Substitutions in a minibinder against RuvC

The target is crossover junction endodeoxyribonuclease RuvC from Prochlorococcus marinus subsp. pastoris.

Target sequence: MRIIGIDPGLGRVGYGIIEIQNEKKIFLDCGVIETNKNKGEGDRLYEIFNDLNTLIDQWKPDIAAVEKFFFYRSSTTISVVQARGVIMMVFAFKSIKVSEYAPSQVKLTIAGSGKASKKEVIEAVMYNLNLTRAPKPDDSADALAIALTKLNEEGFN

Starting binder: MTLTLVYSVPISESRTSWVQRTIEAGELAAALRELRRRGVRYVEVVDADDDDSEATVYYLPPPR

The predicted pose of the binder on its target:
Amino acid sequence: MRIIGIDPGLGRVGYGIIEIQNEKKIFLDCGVIETNKNKGEGDRLYEIFNDLNTLIDQWKPDIAAVEKFFFYRSSTTISVVQARGVIMMVFAFKSIKVSEYAPSQVKLTIAGSGKASKKEVIEAVMYNLNLTRAPKPDDSADALAIALTKLNEEGFN
Amino acid sequence: MTLTLVYSVPISESRTSWVQRTIEAGELAAALRELRRRGVRYVEVVDADDDDSEATVYYLPPPR
Repeated sequence: MRIIGIDPGLGRVGYGIIEIQNEKKIFLDCGVIETNKNKGEGDRLYEIFNDLNTLIDQWKPDIAAVEKFFFYRSSTTISVVQARGVIMMVFAFKSIKVSEYAPSQVKLTIAGSGKASKKEVIEAVMYNLNLTRAPKPDDSADALAIALTKLNEEGFN
Repeated sequence: MTLTLVYSVPISESRTSWVQRTIEAGELAAALRELRRRGVRYVEVVDADDDDSEATVYYLPPPR
């Protein structure tokens, strides 16, 4: 079973790909999609569309895990919702089921506390995936944490 | 002897991947040449068999 985790964000989308084989958690890939701030919104959303499709075609994940968005009255809310819309549409087009998790669920599941620090979550990701270094940028590590949360829900600790 | 390589590689104008992979030590020079061609600027190299070893950081300058 192969899981893609997604951390949607303003101008930057974190992704992480993991697999379970014989009860072992395997790191496959992680990184970011950074949209060009000098382009219009439509072109930036298209960059996400293109890179996410390429990423899915490369790794062929069975299931997606996406961080839930909680509504805040902020200037960034609309662009995050737009990016999420594109991401969810691509998964639907590729027939990939999506599970969503709140940030506190991710922290609780991965680091043992809903108020875990960023560092504690990153260290837990490294432990679970046998990583020698913290993934960079932080959005990459966050996406792996989201994928691991889905894996834990499937009963693989 | 095996080495763990850690680096970021540009995939497209908008996408960058972070990579951890293991190679045989004798393959290091060839791996660094290949990574340079792919646009990787920095590679951390650690002894995969010694968790206490410090990383060696290689800078890969852009091609002329």

All structures and binding effects here are computed, not measured.

Step 1. Problem: Binder S12 and S14 hydrogen-bond to target D51, S17 to target Y15 and D29, and E44 salt-bridges target R133. Would S12T+S14T+S17T+E44P make a stronger or weaker candidate? Solution: Far weaker, by prediction. T14 and T17 add contacts, but T12 and P44 lose their polar links. Proline may distort its strand, though no substitution is isolated. The starting design remains the baseline.

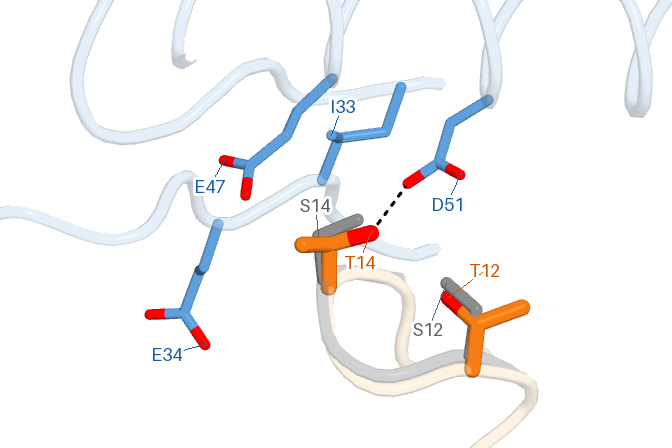
S14T and S12T near target E34, E47 and D51, with old side chains gray, new ones orange and target residues blue. These views use one predicted model apiece and draw its polar contacts as dashes; a bond that most other predictions lack is treated as absent in the text.

Step 2. Problem: Binder R15 salt-bridges target D29 and hydrogen-bonds to target Y15 and Q58; S17 also bonds to that aspartate and tyrosine. Is it true that R15Y+S17K would impair recognition? Solution: True, predicted recognition suffers greatly. Both replacements merely pack against the target, suggesting that the lost polar network matters.

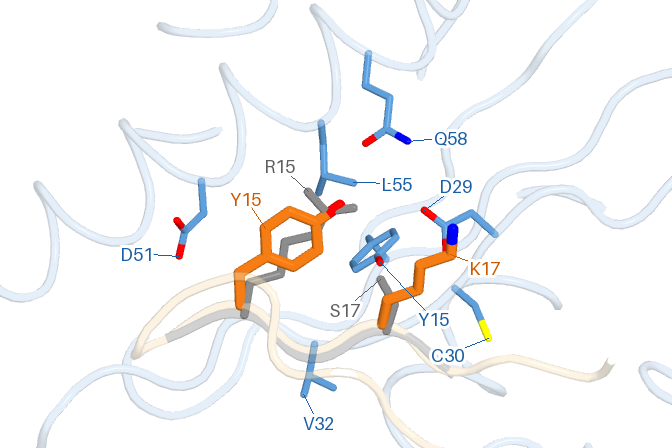
R15Y and S17K near target Y15, D29 and Q58.

Step 3. Problem: Binder S14, T16, S17 and Q20 form hydrogen bonds with partners including target D51, V32, D29 and N130, respectively. After S14A+T16S+S17K+Q20F, how well does the design bind? Solution: Much less well, the prediction says, with no reliable placement. Removing polar groups at 14 and 20 may contribute.

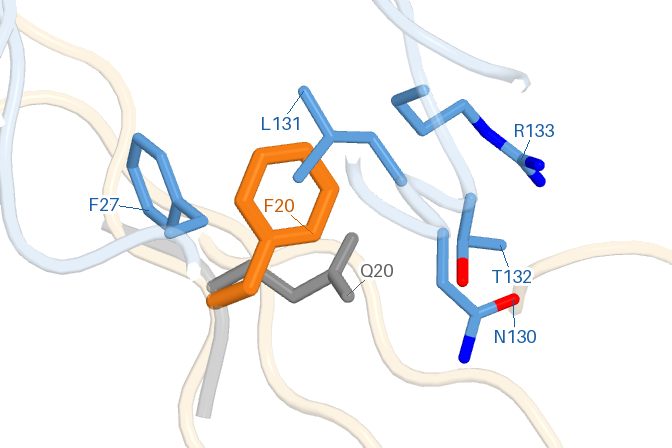
Q20F, overlaid on the earlier pose, near target N130, L131 and T132.

Step 4. Problem: Binder S17 hydrogen-bonds to target Y15 and D29, while A55 grazes target R133. Is S17L+A55D better than, worse than or the same as the baseline? Solution: Far worse in predicted binding, and the pose is uncertain. Leucine cannot supply serine's hydroxyl bonds, a plausible cause, although A55D may share the blame.

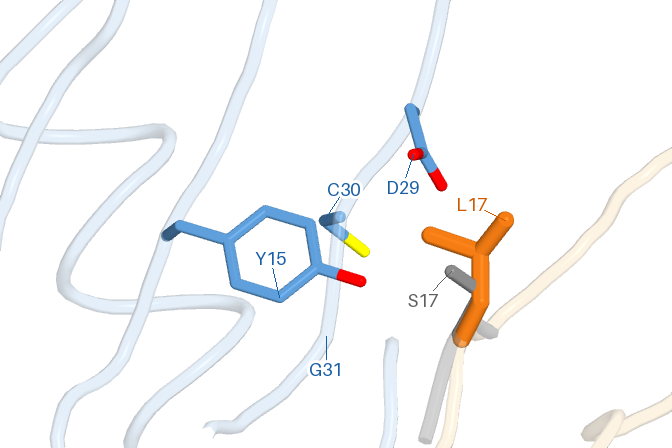
S17L, overlaid on the earlier pose, near target Y15 and D29.

Step 5. Problem: Binder S14 bonds to target D51 and the E34 backbone; V19 has no lasting contact. Where does S14T+V19L stand relative to the baseline? Solution: Ahead in predicted binding, so both substitutions are kept. T14 retains serine's bonds and rests against target E34 and E47, L19 meets target F27 and D29, and binder V46 reaches target T132. Extra packing around intact hydrogen bonds probably helps.

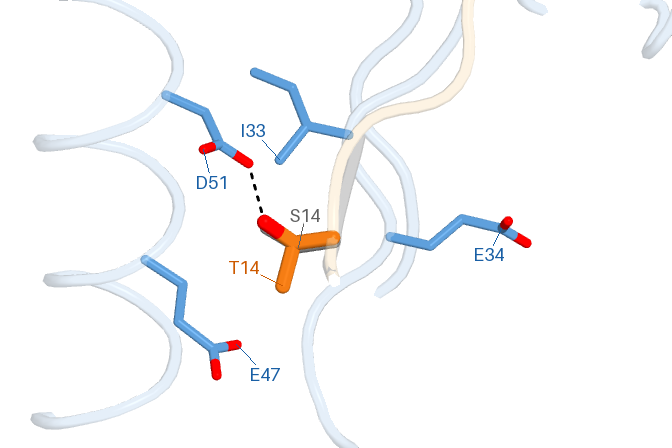
S14T near target E34, E47 and D51.

Step 6. Problem: Binder W18 nestles among target F27, C30, L131 and R133 through K136. Binder T4 brushes target T132, while A29 and A31 lack steady contacts. Does T4I+W18M+A29D+A31R gain affinity? Solution: No, predicted affinity falls sharply, and no dependable pose emerges. Methionine probably cannot replace tryptophan's broad ring, though the helix substitutions at 29 and 31 could also hurt.

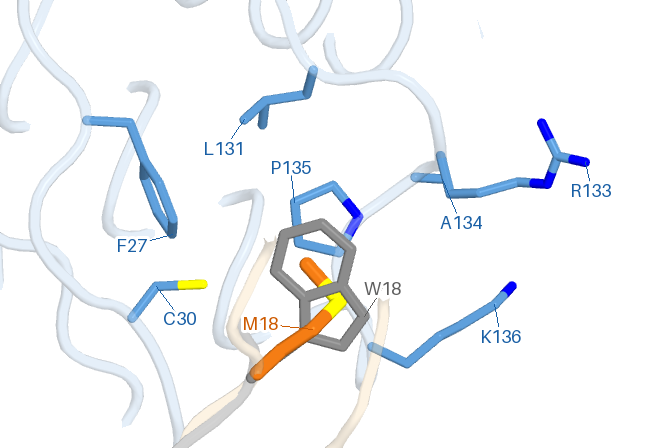
W18M, overlaid on the earlier pose, near target F27, L131 and P135.

Step 7. Problem: Binder V6 lies against target R133, and T14 touches target E34, E47 and D51. Would V6K+T14H make a stronger or weaker candidate? Solution: Much weaker, as modelled, with no trustworthy pose. Lysine may repel the arginine, and histidine may fit threonine's site poorly.

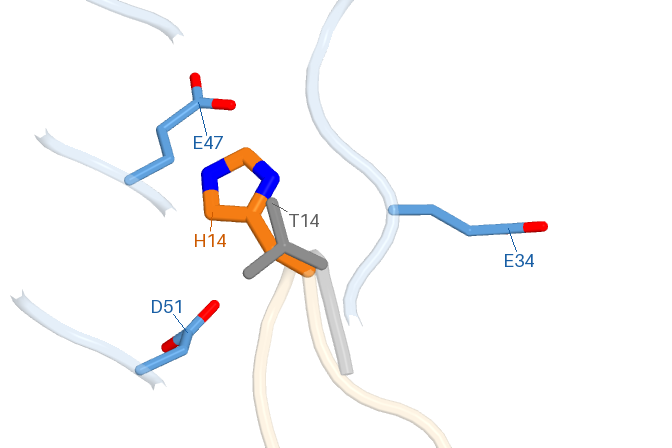
T14H near target E34, E47 and D51.

Step 8. Problem: Binder T16 pairs with the target V32 backbone, S17 bonds to target Y15 and D29, E44 salt-bridges target R133, and V46 touches target T132. Is it true that T16A+S17D+E44R+V46E would impair recognition? Solution: True, predicted recognition is severely impaired, leaving the placement unclear. Like charges may repel: binder D17 with target D29, and binder R44 with target R133.

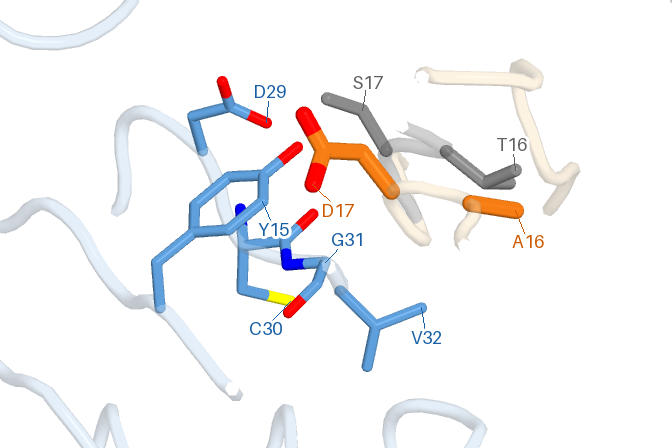
T16A and S17D, overlaid on the earlier pose, near target Y15, D29 and V32.

Step 9. Problem: Binder T4 grazes target T132; binder S8, D51 and R64 make no stable contact. After T4I+S8H+D51P+R64Q, how well does the design bind? Solution: Better than before, by prediction, and all four join the baseline. I4 packs against target T132, which binder V46 now only brushes. H8 rests on target K136 and bonds to its backbone, while the P51 backbone bonds to target R133. Q64 remains unengaged. The wider grip on this target loop probably helps.

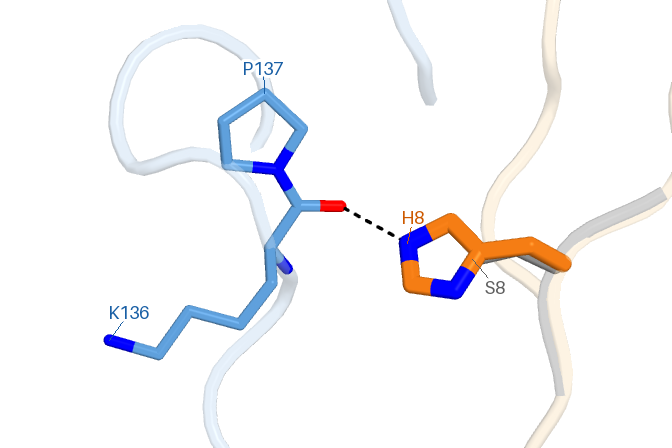
S8H near target K136 and P137.

Step 10. Problem: Binder I4, H8 and P51 hold target T132, K136 and R133, while R15 bonds to target Y15, D29 and Q58. Is I4S+H8P+R15K+P51F better, worse or the same? Solution: Far worse in computed binding. The binder sits differently: S4, P8 and K15 lack steady contacts, and F51 just grazes target K37. Disturbing both contact regions together may dislodge it.

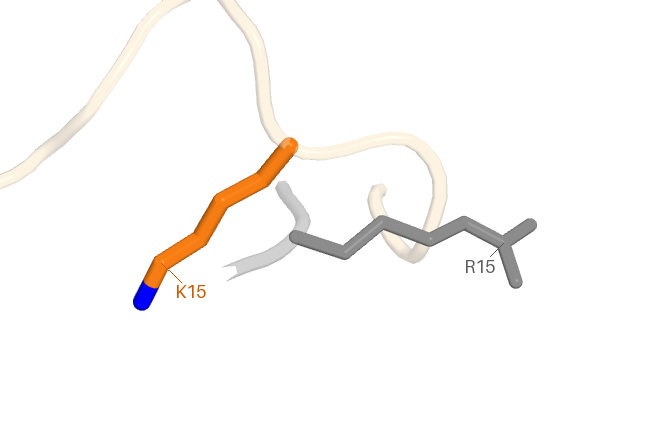
R15K, with the old binder overlaid on the new pose and no target residue close enough to draw.

Step 11. Problem: Binder T14 bonds to target D51, R15 to target Y15, D29 and Q58, and Q20 to target N130 and T132; A55 skims target R133. Where does T14A+R15K+Q20Y+A55E stand relative to the baseline? Solution: Far behind in predicted binding, without a credible pose. Lost hydrogen bonds are a likely cause, since alanine lacks a hydroxyl and lysine lacks arginine's branched array of donors.

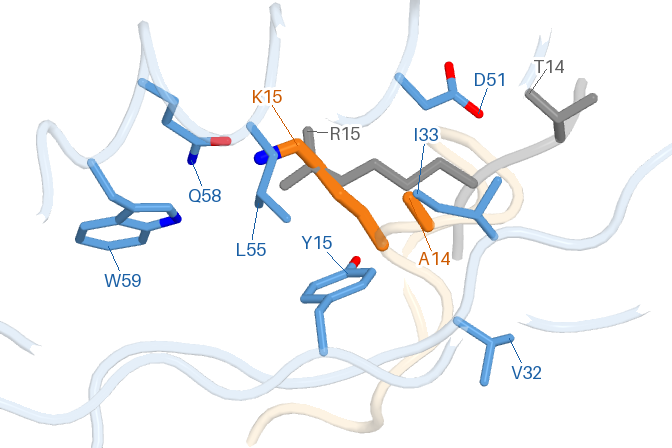
R15K and T14A, overlaid on the earlier pose, near target Y15, D51 and Q58.

Step 12. Problem: Binder Y42, E54 and Y59 have no persistent target contact. Does Y42K+E54P+Y59R gain affinity? Solution: Yes, predicted affinity improves, and all three are carried forward. None of the new residues engages the target, and binder E44 loses its salt bridge to target R133. The contacts do not explain this gain.

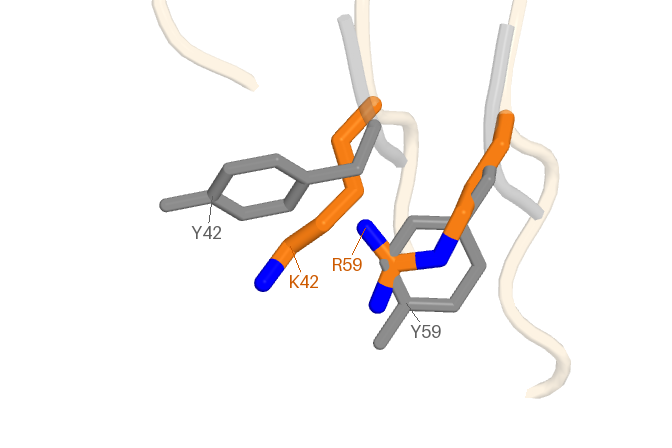
Y42K and Y59R, with no target residue close enough to draw.

Step 13. Problem: Binder V6 touches target R133, S12 now only grazes target D51, and T14 contacts target E34, E47 and D51. Would V6L+S12R+T14E make a stronger or weaker candidate? Solution: Far weaker, by prediction. L6 keeps the packing and R12 salt-bridges target D51, but E14 loses the bond to that aspartate and puts negative charge beside target E47. Binder R15 also loses its bonds to target D29 and Q58. Repulsion and these losses probably outweigh the new bridge.

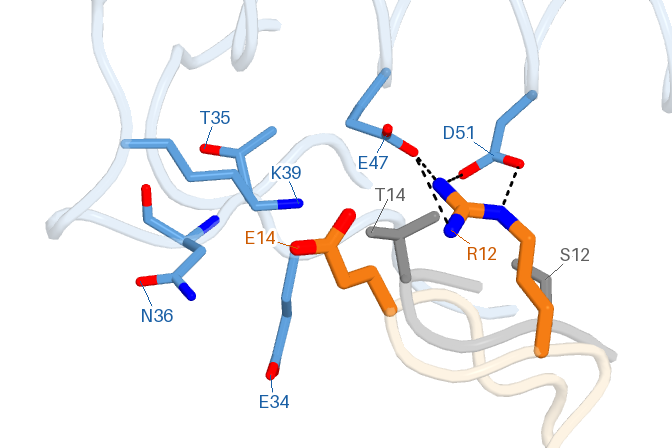
T14E and S12R near target E34, E47 and D51.

Step 14. Problem: Binder V46 lightly touches target T132 and R133; binder D50 has no regular partner. Is it true that V46Y+D50N would impair recognition? Solution: Not true; predicted recognition stays about level. Y46 packs and hydrogen-bonds with target R133, but binder V6 loses its contact there, perhaps an even trade. N50 adds no contact, and the baseline is unchanged.

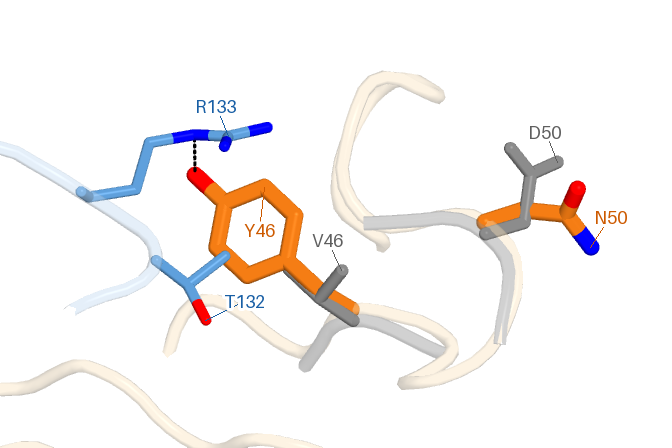
V46Y and D50N, shown with target T132 and R133.

Step 15. Problem: Binder R15 bonds to target Y15, D29 and Q58, and Q20 to the backbone of target N130 and T132. After R15H+Q20S, how well does the design bind? Solution: It is expected to bind much less well. H15 keeps only target Y15 and L55, S20 merely brushes target F27, and binder T16 loses its bond to target Y15. Both replacements seem too short to reach all the former partners.

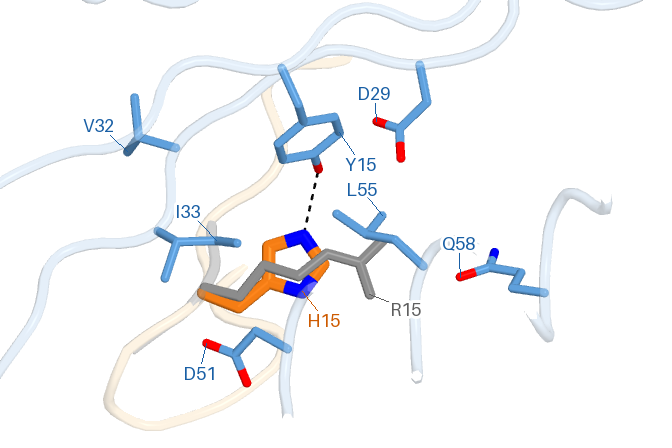
R15H near target Y15, D29, L55 and Q58.

Step 16. Problem: Binder V6 touches target R133, while T14, T16 and W18 pair with the backbone of target E34, V32 and C30. Is V6W+T14K+T16F+W18M better, worse or the same? Solution: Far worse in modelled binding, with no convincing placement. Three bulkier side chains may crowd the interface while methionine underfills tryptophan's site, but their effects cannot be separated.

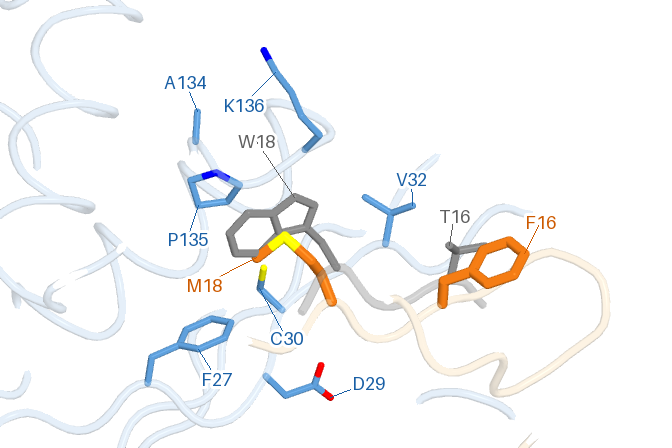
W18M and T16F near target F27, C30, V32 and P135.

The best design combines steps 5, 9 and 12 and is predicted to bind far better than the start, with a confidently modelled interface.

Final binder: MTLILVYHVPISETRTSWLQRTIEAGELAAALRELRRRGVRKVEVVDADDPDSPATVYRLPPPQ

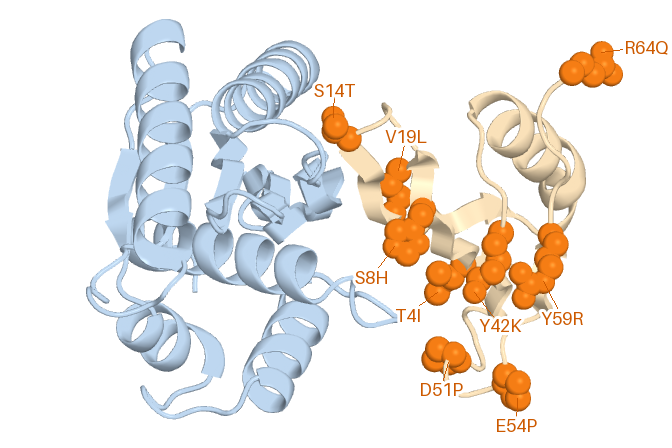
The final complex, with the target pale blue, the binder pale orange and side chains differing from the start as orange spheres.

The predictions favor a binder whose residues 14 to 20 run along the target's strand, pairing backbones with target C30, V32 and E34. They favor small hydroxyl side chains at binder T14 and S17, arginine at 15 to reach target Y15, D29 and Q58, and tryptophan at 18 for the largely nonpolar patch around target F27, L131 and P135. Leucine at 19 adds packing, and glutamine at 20 bonds to the backbone of the target's 130 to 136 loop, which binder I4, V6, H8 and P51 also hold.

Because substitutions always come in groups here, these individual preferences are inferences. The predictions favor adding contacts around this core, and disfavor shortening binder R15, W18 or Q20, removing the hydroxyls at 14 and 17, putting proline in strands, or placing like charges beside target D29, E47 or R133.